User: The target is a DUF4890 domain-containing protein from Bacteroidota.

Target sequence: MKKLIILGAFILTAGLVSAQTQTKKVNQRQKNQTERITKGVKSGELTKKETKNLARQQRDIRRTKRAAKSDGKVTKKERAVIHSKQNAASRNIKRKKNNDRSRN

Starting nanobody, numbered sequentially along the chain: EVQLLESGGGLVQPGGSLRLSCAASGRVSSILIAAWFRQAPGKERELVSEIFVELSTKYADSVKGRFTISRDNSKNTLYLQMNSLKPEDTAVYYCNADVGGPSGLGEYWGQGTLVTVSS

Predicted structure:
């Protein structure tokens, strides 16, 4: 029974579509977090040091996303890692924007 | 759709300078993280420099103090000023960016521009 070849071809096609759709939410969160950081800098809520820290997190998230996409498929584990990093970054943005040390 | 096009490569002597440009065309709503990568013959592509919006920059150790990344939001253009060029800088240079466009946020690559540093 060689029906696995047909499933294999379908899985490859679905894998490519799944990778594109599964990074859609990651991409939206990346855009939103970048906007939150930019607004915090413009408002004075974020110091230069805090901004560099937040930017390093965003660059790490981007590198992780690129690595996950490198074979054309983003696994559930890889997506979970990216979202976990975005959760940490979201909390870090919130804390740094809301602390009383905005000028520090 | 969004396209990235590099320019400014060429042949230059050691110690010389070049300025690379990367123009984003199409309906561009935003540019988030943008970068320059390079690939020398027979080597893997490597990060040269990265800019997070207009707020933070990063450089590979081998280019620190010689290269400067910048951007011009009014032209949707990313730049790499390369000074004190060395033969080791010979490579195809690629522009890379996360760009917001009509289909949402995407990652884009240019086709590359060749920089040759040789006597």
């Amino acid at each position: 029974m060689k029906k696995l070849i047909i499933l294999g071809a379908f899985i490859l096609t679905a894998g490519l579509v799944s990778a594109q759709t599964q990074t859609k939410k990651v991409n939206q969160r990346q855009k939103n977090q970048t906007e939150r950081i930019t607004k915090g800098v413009k408002s004075g809520e974020l110091t230069k040091k805090e901004t560099k820290n937040l930017a390093r997190q965003q660059r790490d998230i981007r590198r992780t996303k690129r690595a996950a996409k490198s074979d054309g498929k983003v696994t559930k584990k890889e997506r979970a890692v990216i979202h976990s990093k975005q959760n940490a970054a979201s909390r870090n943005i919130k804390r740094k924007k809301n602390n009383d040390r905005s000028r520090n | 759709e969004v396209q990235l096009l590099e320019s400014g490569g060429g042949l230059v002597q050691p110690g010389g300078s070049l300025r690379l440009s990367c123009a984003a065309s199409g309906r561009v709503s935003s540019i988030l993280i943008a970068a320059w990568f390079r690939q020398a013959p027979g080597k893997e592509r490597e990060l040269v420099s990265e800019i997070f919006v207009e707020l933070s920059t990063k450089y590979a150790d081998s280019v620190k103090g010689r290269f400067t990344i910048s951007r011009d939001n009014s032209k949707n253009t990313l730049y790499l000023q390369m000074n004190s060029l060395k033969p080791e800088d010979t490579a195809v240079y690629y522009c890379n960016a996360d760009v917001g466009g009509p289909s949402g946020l995407g990652e884009y690559w240019g086709q590359g521009t060749l920089v040759t540093v040789s006597s």

Every structure and binding outcome here comes from prediction, with nothing measured.

What does V53H/L55V do in the binder's CDR2?

Model: It is expected to reduce affinity. H53 hydrogen-bonds to target T38 and packs against V41, but the shorter V55 trades V41 for K48. The pose shifts, costing binder E50 its salt bridge to target R62. Such losses may outweigh the new bond, and the starting sequence remains the working design.

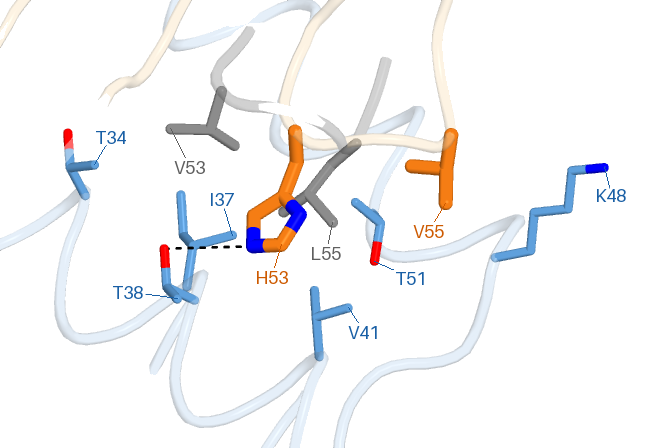
V53H/L55V near target T38, V41, K48 and T51, with old side chains gray, new ones orange and target residues blue. Throughout, dashed lines are the polar contacts of just the one model drawn; the text follows the consensus of the predictions, so the two can differ.

User: How about F52R/L55S in the same loop?

Model: Predicted affinity decreases. Binder F52 originally lies against target T34, I37, A55 and Q58, and L55 against V41 and T51. In a different pose, R52 hydrogen-bonds to the backbone of target V41 and L46, while S55 finds no lasting partner. Polar side chains probably replace that packing poorly.

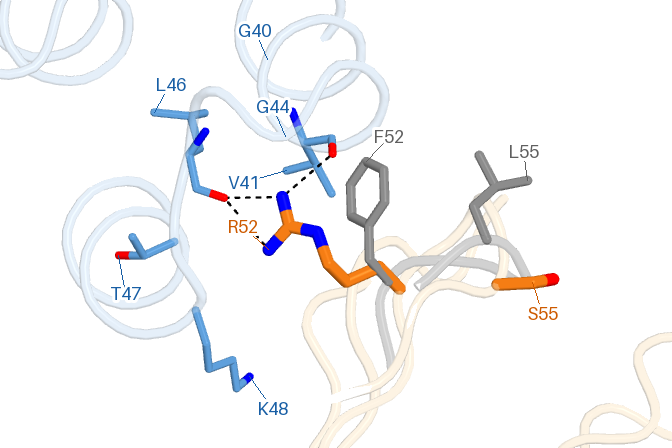
F52R/L55S near target V41 and L46, with the old binder laid onto the new pose.

User: And E50P, also in CDR2?

Model: It is predicted to be strongly deleterious, and no reliable pose emerges. Binder E50 forms salt bridges with target R59 and R62. Proline removes that charge and may also distort the strand.

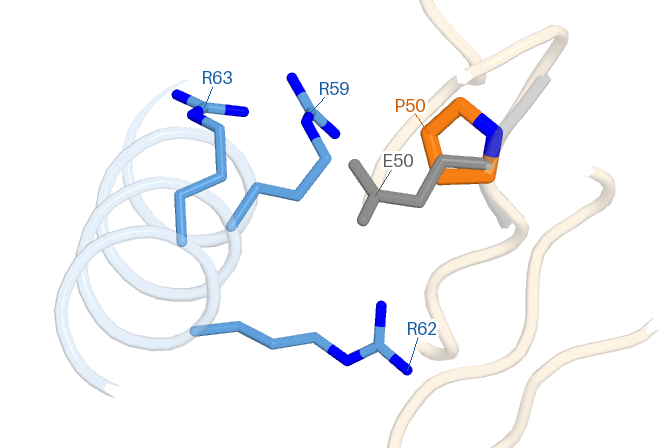
E50P laid onto the earlier pose, near target R59, R62 and R63.

User: What happens with L32E/F52V?

Model: The calculation strongly disfavors it and cannot place the binder with confidence. L32, in CDR1, rests against target Q30, K31 and T34, beside the surface F52 covers. Adding a charge and removing the ring could each undermine this packing.

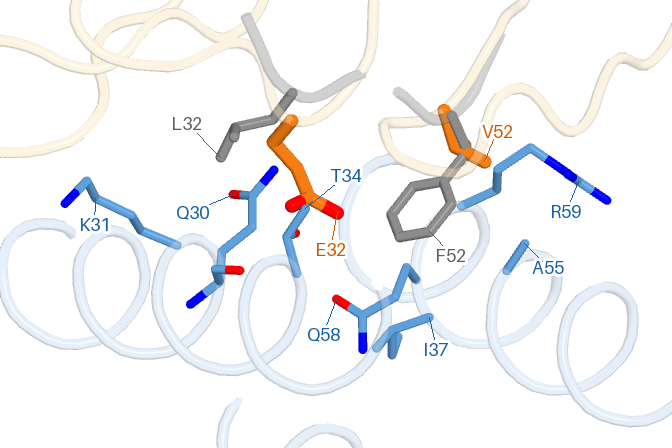
L32E/F52V laid onto the earlier pose, near target K31, T34, I37 and A55.

User: What about L32M/N96I?

Model: Predicted affinity decreases sharply. M32 packs against target T34 and E35 in a shifted pose. In CDR3, N96 had hydrogen-bonded to target R62 and R66, whereas the nonpolar I96 only grazes R62. Binder F37 also loses target R66. Disruption around the arginines is a plausible cause, though neither substitution is isolated.

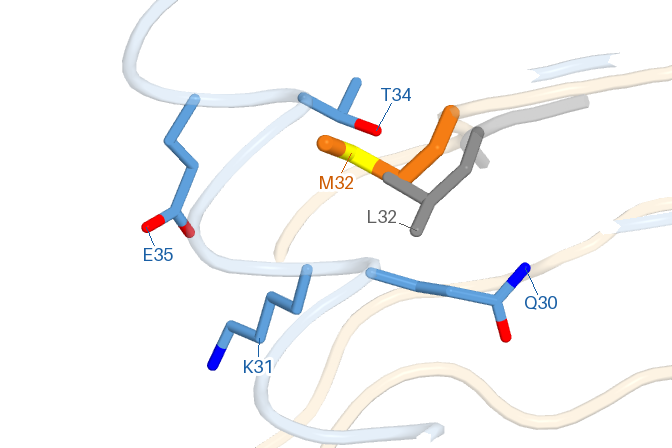
L32M near target Q30, K31, T34 and E35.

User: How does L32D/F52L fare?

Model: It is computed to be highly unfavorable, with no dependable pose. Aspartate offers little of L32's nonpolar surface to target K31 and T34, and leucine lacks F52's flat face for I37 and A55. Either could be responsible.

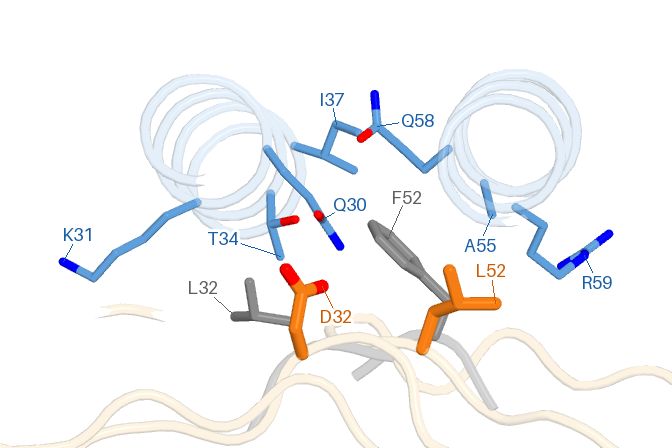
L32D/F52L laid onto the earlier pose, near target K31, T34, I37 and A55.

User: What does A35Y do in CDR1?

Model: It is expected to reduce affinity greatly. Binder A35 sits just within reach of target R62, while Y35 only brushes target K52 in a different pose. The original arrangement probably has no room for the ring.

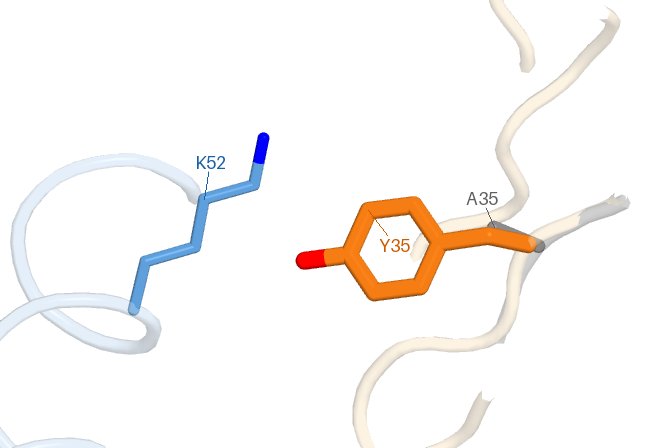
A35Y near target K52, with the old binder laid onto the new pose.

User: And A35W/E50V?

Model: This variant is predicted to be severely deleterious and yields no trustworthy pose. It adds bulk beside target R62 and removes the carboxylate that pairs with R59 and R62, so crowding and lost attraction may both contribute.

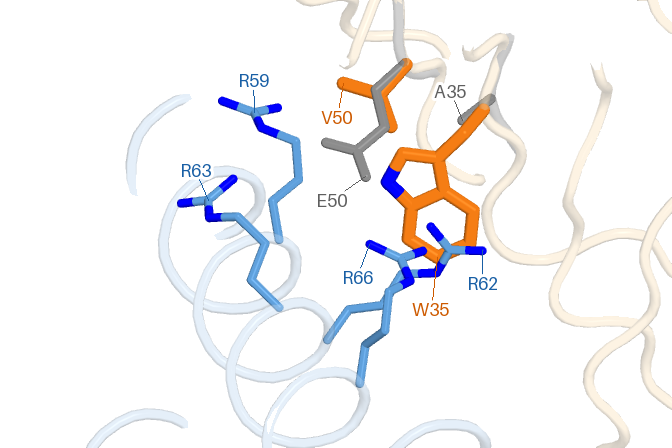
A35W/E50V laid onto the earlier pose, near target R59, R62 and R66.

User: What about K58Y in CDR2?

Model: Predicted affinity increases, and this becomes the working design. Binder K58 packs against target R59 but puts a positive charge near target R63. Tyrosine keeps the packing without the charge. Relief of repulsion likely outweighs the losses, which include hydrogen bonds from binder S56 to R59 and from N96 to R66.

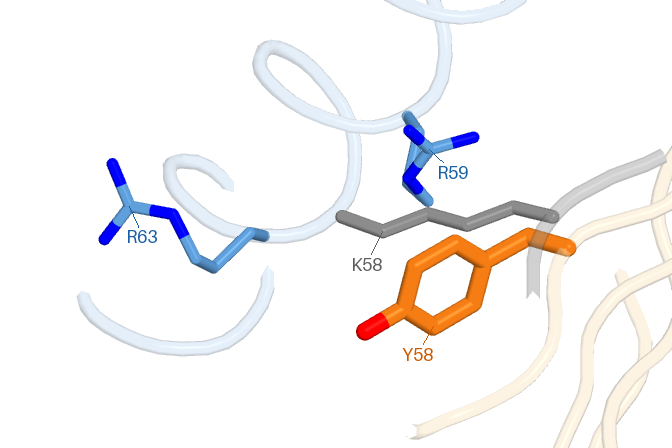
K58Y near target R59 and R63.

User: What does I33D/E50W do to that design?

Model: It is computed to be very unfavorable. Binder I33 had packed against target R62, and E50 had formed a salt bridge with it. The pose shifts, and neither new residue holds a contact. An acid at 33 apparently cannot make up for these losses.

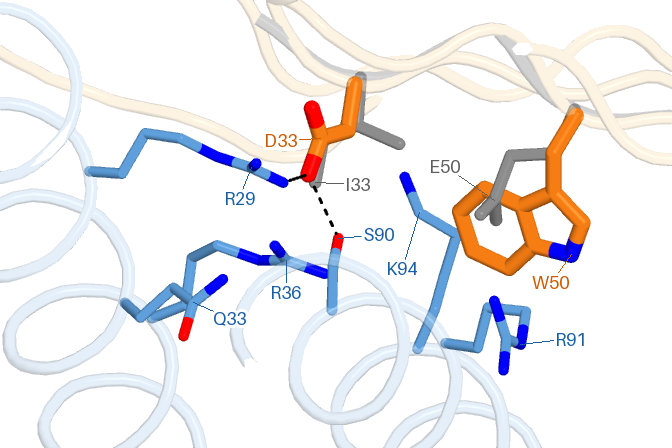
I33D/E50W near target R29, Q33, R36 and R91, with the old binder laid onto the new pose.

User: How about Y58R/E107I?

Model: Predicted affinity decreases steeply. Binder R58 brings a positive charge close to target R59. In CDR3, I107 keeps a backbone hydrogen bond to target Q20 and packs against K65, but lacks E107's salt bridges to R66 and K69. Both substitutions make the binder more positive, which probably suits this basic surface badly.

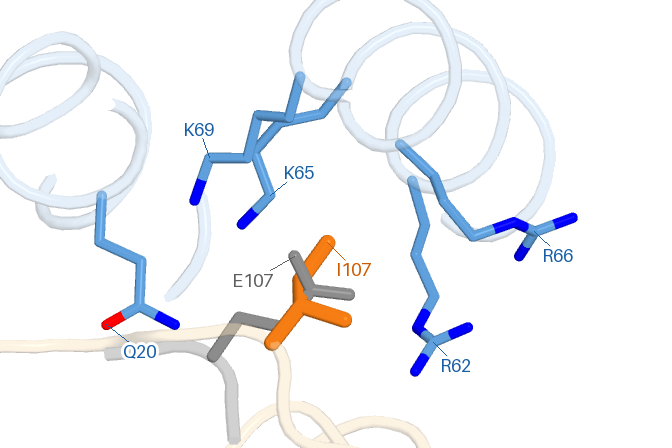
E107I near target Q20, K65, R66 and K69.

User: What does F52M do alone?

Model: It is strongly disfavored by the calculation. Methionine touches the same target residues, T34, I37, A55 and Q58, so the contacts do not explain the drop. A rigid aromatic ring may fill this site better than a flexible chain.

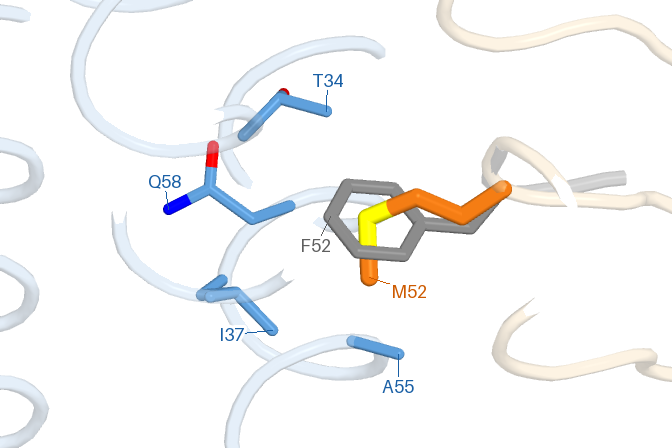
F52M near target T34, I37, A55 and Q58.

User: And L32Q/L105T?

Model: It is predicted to be neutral. Binder Q32 keeps target K31 but loses T34. In CDR3, T105 only skims target N27 and K31, where L105 had packed against N27 and Q30 and made a backbone hydrogen bond. Binder I33 gains Q30, perhaps compensating, and E107 switches its salt bridge from R66 to R62. The working design keeps both leucines.

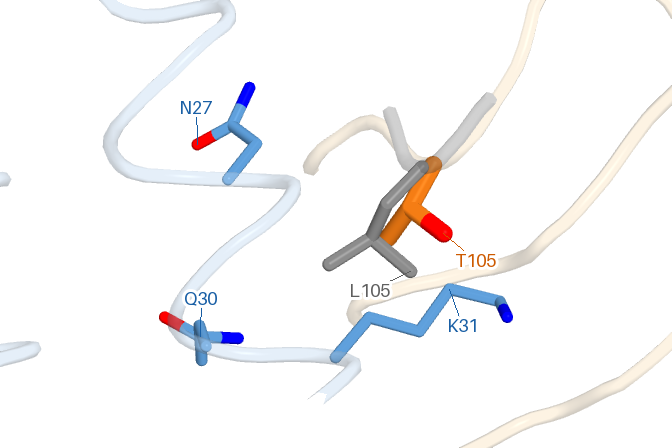
L105T near target N27, Q30 and K31.

User: What happens with E50L?

Model: It is expected to reduce affinity substantially, and no convincing pose is found. Leucine is similar in size to glutamate and suits a strand, but cannot form the salt bridge to target R62. That points to the charge as the important feature.

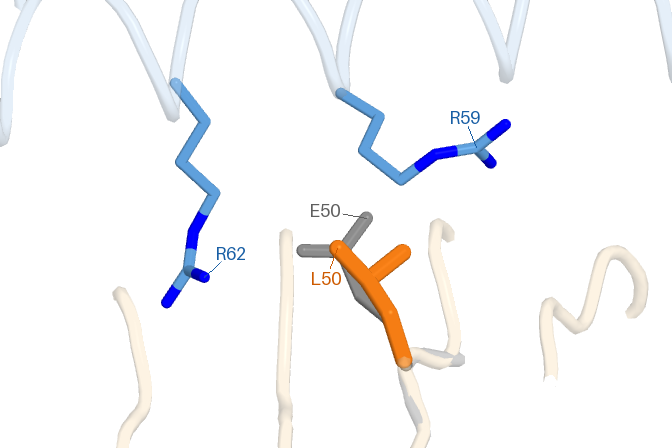
E50L laid onto the earlier pose, near target R59 and R62.

User: What about L32Y/G101L?

Model: It is predicted to be beneficial and becomes the working design, alongside K58Y. Binder Y32 keeps target T34, gives up K31, and both packs against and hydrogen-bonds to E35. In CDR3, G101 had no stable contact, whereas L101 makes a backbone hydrogen bond to K31. That bond does not use the leucine side chain, and the gain cannot be assigned to either substitution alone.

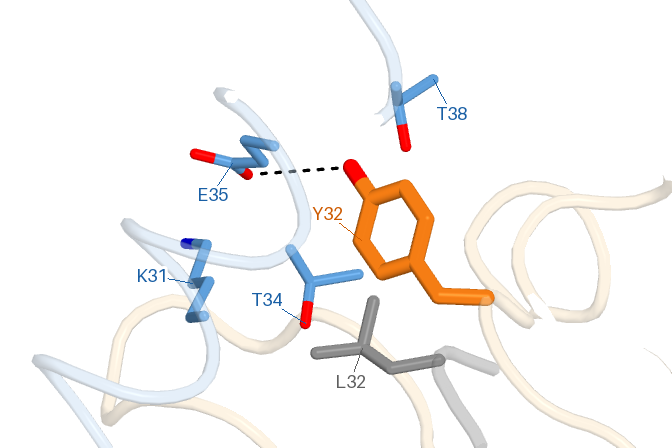
L32Y near target K31, T34, E35 and T38.

User: And E54N/S56V in CDR2?

Model: Predicted affinity is essentially unchanged, so the working design stays. Binder position 54 makes no persistent contact with either side chain. V56 packs against target T51 and K52, which serine hardly reached, but the extra contact brings no evident gain.

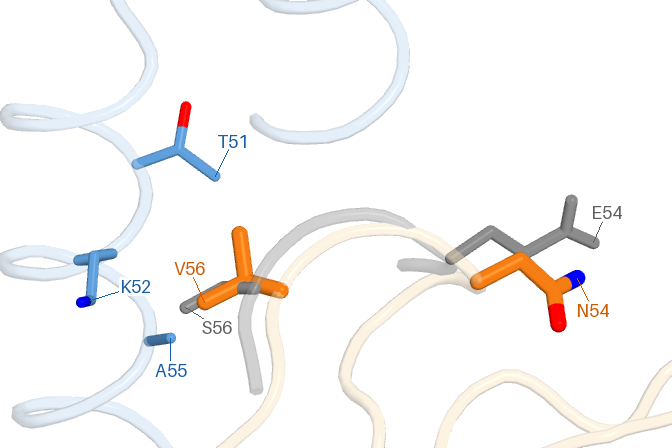
E54N/S56V near target T51, K52 and A55.

User: Which design is best overall, and what does this target want?

Model: The best is L32Y/K58Y/G101L, with a confidently modelled interface and much higher predicted affinity than the start.

Final sequence: EVQLLESGGGLVQPGGSLRLSCAASGRVSSIYIAAWFRQAPGKERELVSEIFVELSTYYADSVKGRFTISRDNSKNTLYLQMNSLKPEDTAVYYCNADVGLPSGLGEYWGQGTLVTVSS

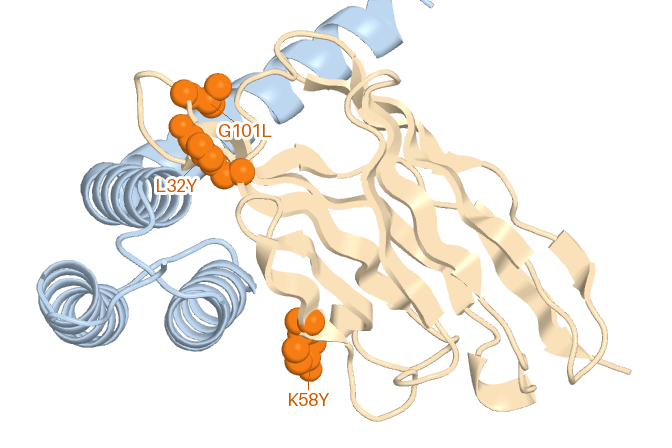
The final complex, with the target pale blue, the binder pale orange and side chains that differ from the start as orange spheres.

The predictions favor a binder that answers the target's helical, arginine-rich surface with acids and ring packing. Binder E50 pairs with target R59 and R62, and every variant replacing it fares far worse. E107 pairs with R66, although it is only changed together with another position. Uncharged Y58 lies against R59, while I33 packs against R62 and framework F37 and W109 against R66.

On the less charged patch, the predictions favor aromatic F52 against target I37, A55 and Q58, flanked by nonpolar V53 and L55. Y32 and L101 are favored as a pair, reaching target E35 and K31. Positions 54, 56 and 105 appear more tolerant, at least in the combinations tried.

The calculations argue against removing the acid at 50, replacing the ring at 52, putting a bulky residue at 35, or placing positive charge at 58 beside the target's arginines.